# Side-chain replacements in a minibinder for a TetR-type protein

The target was an HTH TetR-type domain-containing protein. Its site was a largely hydrophobic, helical surface bordered by loops, and the binder was a helical miniprotein of 74 residues. All structures and outcomes were computed, with nothing measured in a laboratory.

Target sequence: MMDNPSRSERSRKLAIEAAFTIISRDGPGQLTFDAIARESGISKGGLMHQFRTKGNVLKALLEHQTEYFENFYRDSLATIGDTKPEAALLAQIATVRESTTQQHSIALAILAALVEDPELLSTVREGDAKKVKRIKAEAVDPELALLRWSAARGLALTAVFGLCPFSDKERGRLFDRLLDEDQWPSSPDVKVKKPRSARSSRSASHSDQSA

Starting binder: SSEPFKKLSSSEKAFLIWFSKFIIQFANDVLDQLDRDDDDGGGGEDAEKRRKERSFYESARSIARFLLAKTLAA

Predicted structure:
């Protein structure tokens, strides 16, 4: 009987989902082809033929997660609209916020994948460079846009690795502020109505527009 | 396999050493706090939540120790 490409894709997806469940529940040390077979219902022989190694399962899991977040970014960008100032920044912050819903399981998968192949560091660095390029090209104030993006990344990375000192509620409010365009000077039309001569006035408290 | 680790630049190796050590120390601090909380006799749902957190940090520490060892051996 000839293989159906849709059946093969479903089987691969089930294996990846089983691997994620095992890592979440039991830890990555319990990630074996036997455990994946029990969790997914796919034969061990089929899994070994498709993946060959535990490292390839971890790579496939991380590729699957990357695709999810790329789809999330694209959908966010479409909802925001390409005419909105700094659309790429806003879509990236929203996507980074979404990554905090993955819990600790993805952190364990990342650590396990680094043990198998540390080239993951270069892959992440290259992907981030592409995001930075687009954010900078759209921004009125590129350094401020990068600070906002970096703050979002820091919140998400620390949350995923269990290093974040903030509650879910506090972190949510911080993301709300990072996304709130009224908090940040991002439009060329937003010209400070306070006169430039305010810097030459005797009132030092009137010199700061960043507030 | 340690062969990919031999290709690491000096800065990449330094980062992985620092990152692994940071995870190990932070996990140790959290696990110590969870042990103190268990000794205080908190029960029910809080005990189950602590058990799940313990599992995560024990796993993260174990993997980070292995990552550190492979990085240092390269």
């Amino acid at each position: 009987m000839m293989d159906n490409p849709s059946r093969s894709e479903r089987s691969r997806k089930l294996a990846i989902e089983a691997a994620f469940t095992i890592i979440s529940r039991d830890g990555p040390g319990q990630l074996t082809f036997d455990a994946i077979a029990r969790e997914s219902g796919i034969s061990k022989g089929g899994l070994m033929h498709q993946f060959r190694t535990k490292g390839n399962v971890l790579k496939a899991l991380l590729e699957h997660q990357t695709e999810y977040f790329e789809n999330f970014y694209r959908d966010s960008l479409a909802t925001i609209g390409d005419t909105k100032p700094e659309a790429a920044l806003l879509a990236q912050i929203a996507t980074v916020r979404e990554s905090t819903t993955q819990q600790h399981s993805i952190a364990l998968a990342i650590l396990a994948a680094l043990v198998e192949d540390p080239e993951l560091l270069s892959t992440v660095r290259e992907g981030d460079a592409k995001k930075v390029k687009r954010i900078k090209a759209e921004a009125v104030d590129p350094e401020l846009a990068l600070l906002r993006w970096s703050a979002a990344r820091g919140l998400a990375l620390t949350a995923v690795f269990g290093l974040c000192p903030f509650s879910d509620k506090e972190r949510g409010r911080l993301f709300d502020r990072l996304l709130d365009e009224d908090q940040w000077p991002s439009s060329p039309d937003v010209k400070v109505k306070k006169p430039r001569s305010a810097r030459s006035s005797r009132s030092a408290s009137h010199s700061d527009q960043s507030a | 396999s340690s062969e990919p680790f031999k290709k690491l630049s000096s800065s990449e190796k330094a980062f992985l050493i620092w990152f692994s050590k940071f995870i190990i120390q932070f996990a140790n601090d959290v696990l110590d706090q969870l042990d103190r909380d268990d000794d205080d006799g908190g029960g029910g749902e809080d005990a189950e939540k602590r058990r799940k957190e313990r599992s995560f940090y024990e796993s993260a520490r174990s993997i980070a120790r292995f990552l550190l060892a492979k990085t240092l051996a390269a």

Each candidate carried one replacement in the current lead, the best design so far, beginning with the starting binder.

## 1. Tryptophan in place of Pro4

Pro4, in the binder's first helix, rested on target Pro118. Tryptophan here seemed strongly unfavorable to predicted binding. The candidate could not be placed reliably on the target, perhaps because the large indole did not fit. Proline stayed.

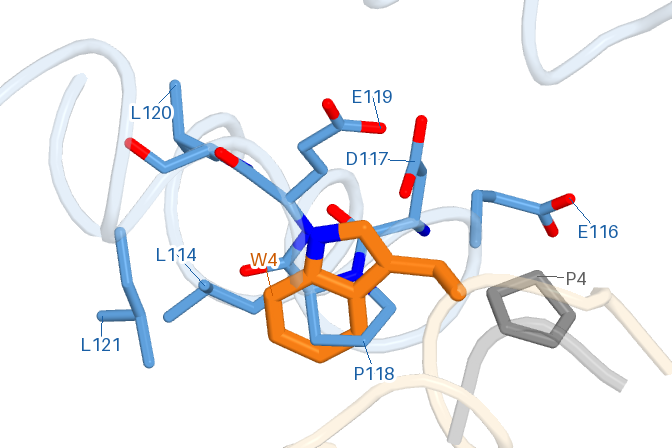
Tryptophan (orange) in place of Pro4 (gray), overlaid on the earlier design's pose, with target residues including Asp117, Pro118 and Glu119 in blue. These views use one predicted model apiece and draw its polar contacts as dashes; only those that persist from model to model count as bonds in the text.

## 2. Phenylalanine in place of Leu16

Leu16, in the second helix, met target Leu121. With phenylalanine, predicted affinity went down, so leucine remained. No dependable pose emerged, though a flat ring may have suited this spot less well than a branched aliphatic chain.

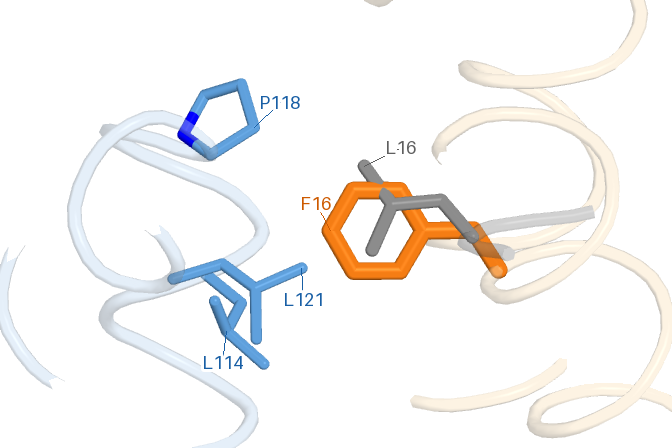
Phenylalanine in place of Leu16, with target Leu114, Pro118 and Leu121.

## 3. Glutamine in place of Phe66

Phe66, in the third helix, lay against target Val115. When glutamine was introduced, the computed verdict was a large improvement, and this candidate became the current lead. Gln66 still touched Val115, so the contacts did not explain the gain. Possibly its methylenes sufficed for packing while its amide better tolerated water.

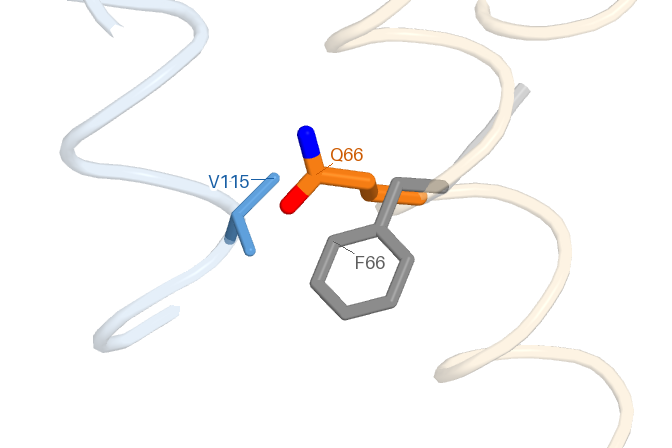
Glutamine in place of Phe66, with target Val115.

## 4. Threonine in place of Phe56

Phe56, in the third helix, pressed against target His104 and Leu108. The predicted binding verdict for threonine: much worsened. The pose was uncertain, but this short, beta-branched residue probably covered less surface and suited the helix poorly. Phenylalanine stayed.

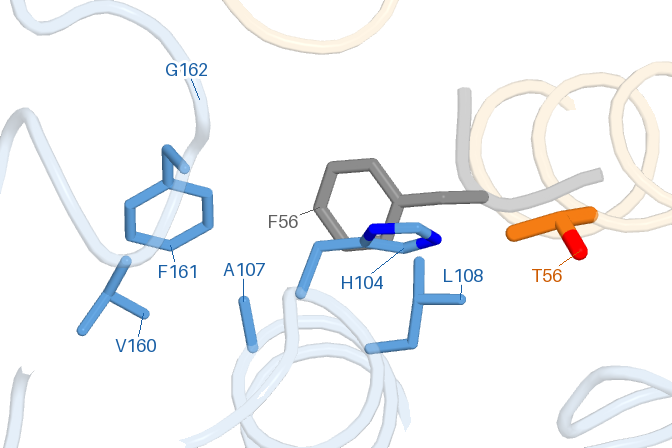
Threonine in place of Phe56, with target His104, Leu108 and Phe161.

## 5. Tyrosine in place of Leu16

Tyrosine replaced the leucine beside target Leu121. In the prediction, this candidate fell far short of the current lead and was dropped. Tyr16 touched target Leu114, Pro118 and Leu121 and hydrogen-bonded to the Pro118 backbone. These added contacts did not explain the loss, but together with phenylalanine's result, it suggested that aromatic rings fitted awkwardly here.

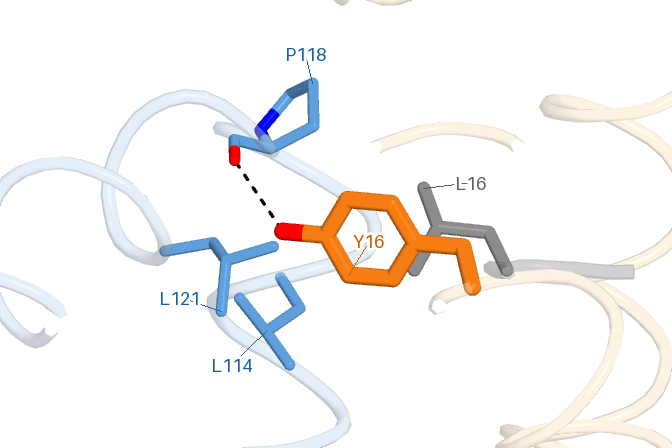
Tyrosine in place of Leu16, with target Leu114, Pro118 and Leu121.

## 6. Leucine in place of Phe56

Leucine took over from the ring lying on target His104 and Leu108. Once introduced, it severely impaired modelled binding and was not kept. Leu56 reached both residues, but binder Ile23 lost contact with target Leu111. Hydrophobicity alone was apparently insufficient, and the ring's shape may have helped seat the neighboring helix.

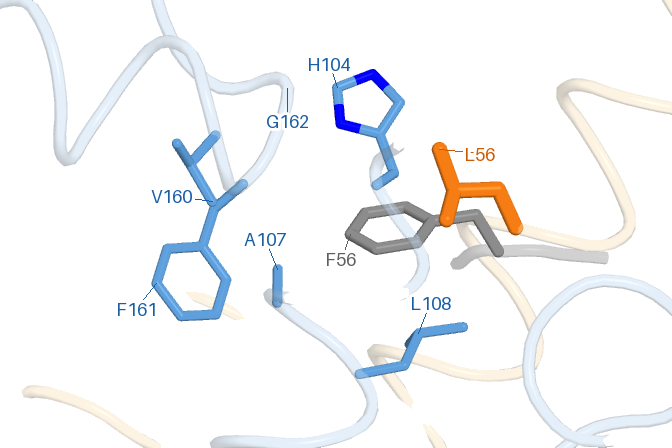
Leucine in place of Phe56, with target His104, Leu108 and Phe161.

## 7. Tryptophan in place of Ala60

Ala60, in the third helix, only grazed target Leu108 and Leu111. Tryptophan appeared highly unfavorable to predicted binding, and alanine remained. No trustworthy arrangement was found. The light contact may have reflected a narrow gap with no room for an indole.

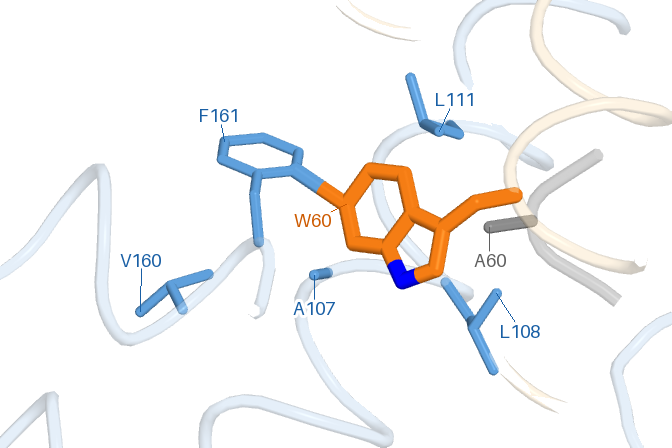
Tryptophan in place of Ala60, with target Leu108, Leu111 and Phe161.

## 8. Isoleucine in place of Glu12

Glu12, in the second helix, formed a salt bridge with target Arg125. With isoleucine, expected affinity dropped sharply, so glutamate stayed. The binder's placement was uncertain, but a hydrocarbon cannot pair with arginine's positive charge, a likely source of the loss.

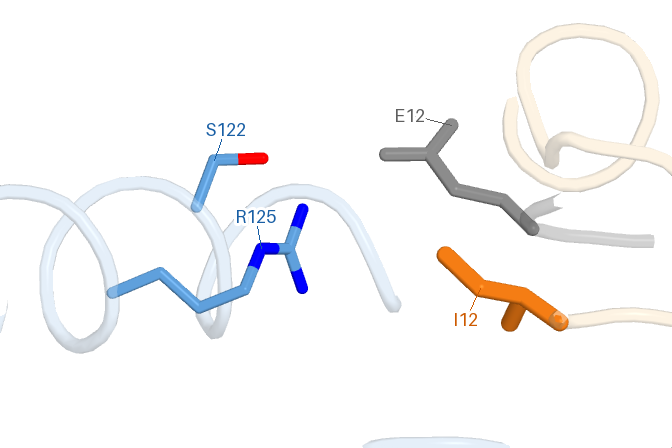
Isoleucine in place of Glu12, with target Ser122 and Arg125.

## 9. Glycine in place of Glu12

Glycine removed the side chain that paired with target Arg125. The computed verdict was severe impairment, and the candidate was set aside. Gly12 made no consistent target contact. Glycine can also destabilize helices, but the missing carboxylate offered an explanation shared with isoleucine.

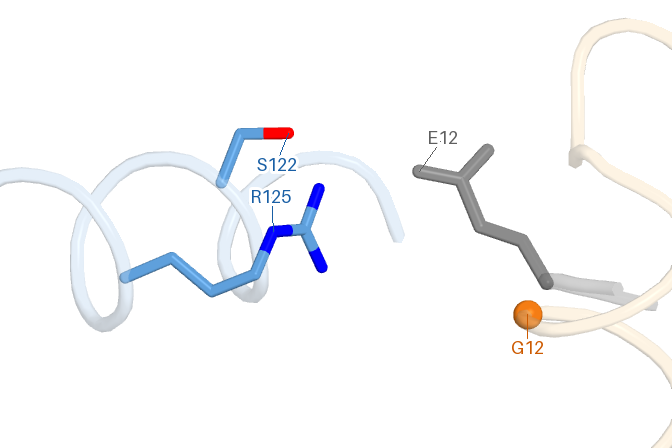
Glycine in place of Glu12, with target Ser122 and Arg125.

## 10. Asparagine in place of Phe26

Phe26, in the second helix, leaned on Leu163 in a target loop. The predicted binding verdict for asparagine: improved. It joined Gln66 in the current lead. Asn26 retained the Leu163 contact and hydrogen-bonded to the backbone of target Gly162, against which binder Tyr57 now also packed. Loops often leave backbone groups unpaired, and the small amide probably benefited from one.

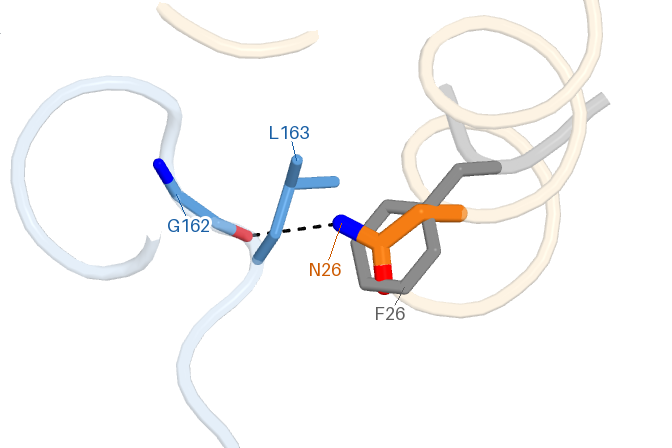
Asparagine in place of Phe26, with target Gly162 and Leu163.

## 11. Tyrosine in place of Ser59

Ser59, in the third helix, touched target Leu108. The tyrosine candidate was predicted to underperform the current lead by a wide margin and was discarded.

Tyr59 reached target Pro28 and Gly29 as well as Leu108. Binder Phe19 gained contact with target Leu111 and Leu157, and binder Ala60 with Leu108. However, the binder lost Asn26's hydrogen bond to target Gly162, Phe56's contact with target Ala107 and Ile63's with target Pro28. The ring seemed to shift the interface at the expense of more useful interactions.

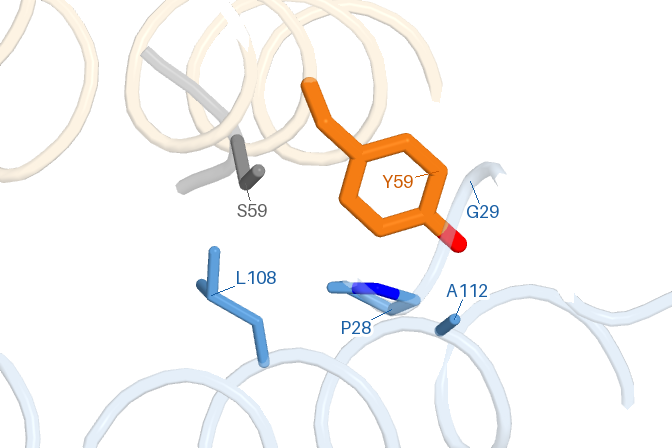
Tyrosine in place of Ser59, with target Pro28, Gly29 and Leu108.

## 12. Asparagine in place of Phe56

In the current lead, Phe56 contacted target His104, Ala107, Leu108 and Phe161. Introducing asparagine greatly weakened predicted binding, so the ring stayed. Asn56 held only His104, although binder Ile23 gained contact with Phe161. The short amide probably left this hydrophobic patch poorly covered.

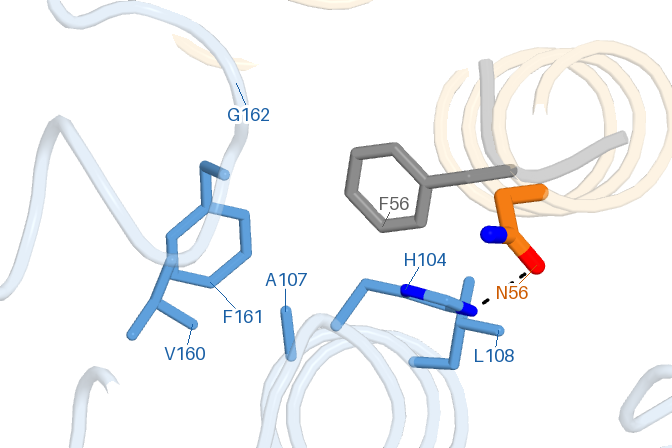
Asparagine in place of Phe56, with target His104, Ala107, Leu108 and Phe161.

## 13. Glutamine in place of Phe56

Glutamine put a longer amide where the ring met that same patch. It seemed very unfavorable to computed binding and was not carried forward. No reliable pose was obtained, and extra reach apparently could not substitute for a broad nonpolar face.

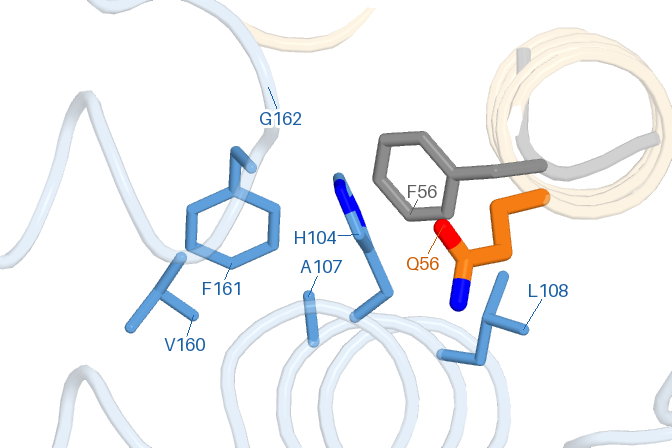
Glutamine in place of Phe56, with target His104, Ala107, Leu108 and Phe161.

## 14. Glutamine in place of Ser59

Glutamine replaced the serine touching target Leu108. Predicted affinity went up, and Gln59 entered the current lead. Its partner was still Leu108, so no new contact accounted for the gain. A flexible chain may have settled against the leucine without the disturbance caused by tyrosine's ring, and glutamine also favors helices more than serine does.

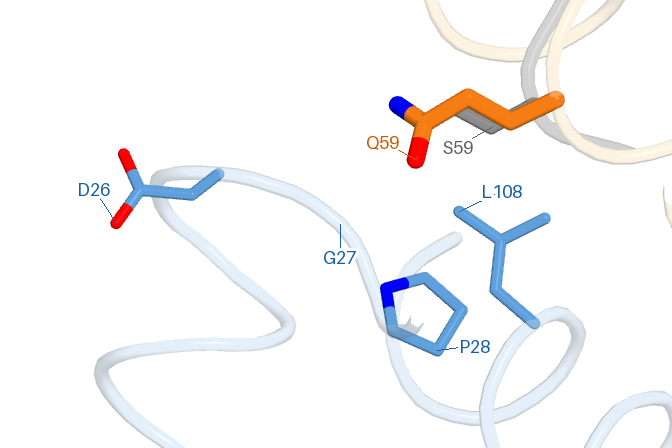
Glutamine in place of Ser59, with target Asp26, Gly27, Pro28 and Leu108.

## 15. Lysine in place of Pro4

Pro4 still sat against target Pro118. When lysine was introduced, the verdict for predicted binding was essentially no change, and proline was retained. Lys4 touched target Asp117 and Pro118 and formed a salt bridge with Asp117. The cost of desolvating and ordering lysine may have cancelled that attraction.

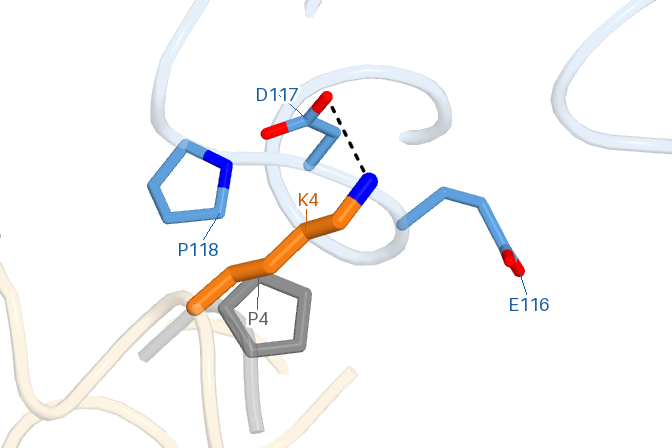
Lysine in place of Pro4, with target Glu116, Asp117 and Pro118.

## 16. Tyrosine in place of Pro4

Tyrosine replaced the same proline on target Pro118. The modelled binding verdict: much worsened, leaving the current lead unchanged. Tyr4 contacted target Pro118 and Glu119, but binder Glu12 lost its salt bridge to target Arg125. As with tryptophan, a bulky ring may have displaced this end of the binder, whereas lysine could bend aside.

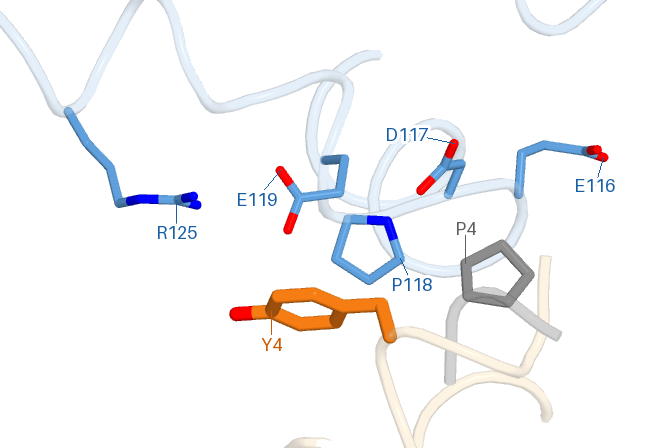
Tyrosine in place of Pro4, with target Pro118, Glu119 and Arg125.

## 17. Methionine in place of Leu8

Leu8, in the loop after the first helix, also touched target Pro118. The methionine candidate roughly matched the current lead in predicted binding, and leucine stayed. Met8 kept the contact, suggesting that either medium-sized hydrophobic chain could serve.

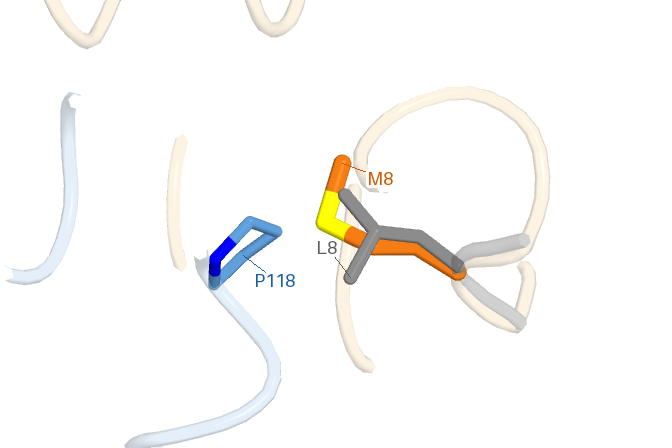
Methionine in place of Leu8, with target Pro118.

## 18. Leucine in place of Phe19

Phe19, in the second helix, lay against target Phe161. Introduced here, leucine impaired predicted binding and was not adopted. Leu19 had no persistent contact with the target, probably because it lacked the ring's reach.

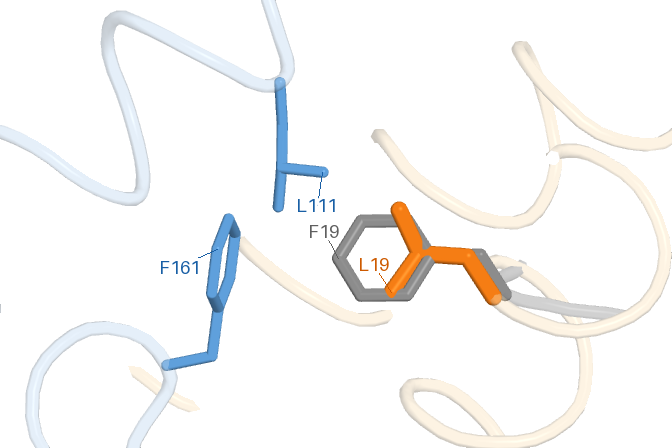
Leucine in place of Phe19, with target Leu111 and Phe161.

## The resulting design

Candidate 14 was the best overall, with predicted binding far better than the start and a confidently modelled interface. It carried asparagine in place of Phe26 and glutamine in place of both Ser59 and Phe66.

Final binder: SSEPFKKLSSSEKAFLIWFSKFIIQNANDVLDQLDRDDDDGGGGEDAEKRRKERSFYEQARSIARQLLAKTLAA

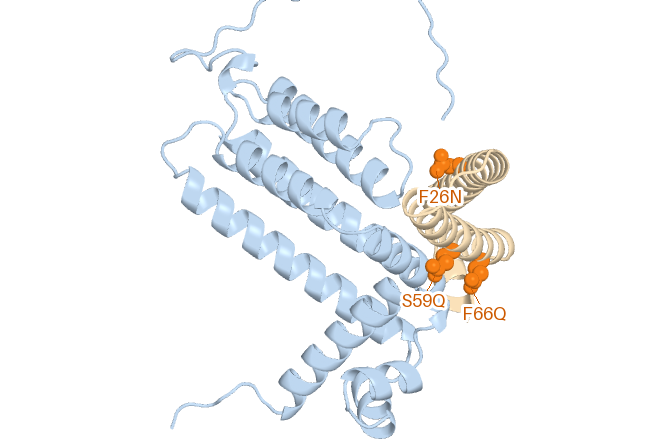
The final complex, with the target in pale blue, the binder in pale orange and side chains differing from the start as orange spheres.

## What this target wanted from a binder

The predictions favored well-fitted hydrophobic side chains: phenylalanine at binder position 56 against target His104, Ala107, Leu108 and Phe161, phenylalanine at 19 against Phe161, and leucine at 16 against Leu121. Binder Phe5, Phe15, Phe22, Ile23, Ile63 and Leu67 added packing, while Tyr57 and Lys70 hydrogen-bonded to the target backbone, but none of these was varied.

Among polar residues, the predictions favored glutamate at 12 for target Arg125, asparagine at 26 for the target's Gly162 backbone, and glutamine at 59 and 66 beside target Leu108 and Val115. Lysine at 4 and methionine at 8 were tolerated without clear benefit.

They disfavored aromatic rings at binder positions 4, 16, 26, 59, 60 and 66, removal of the rings at 19 and 56, and loss of the charge at 12. Extra contacts alone did not ensure better predicted binding, especially when existing hydrogen bonds or salt bridges were lost in exchange.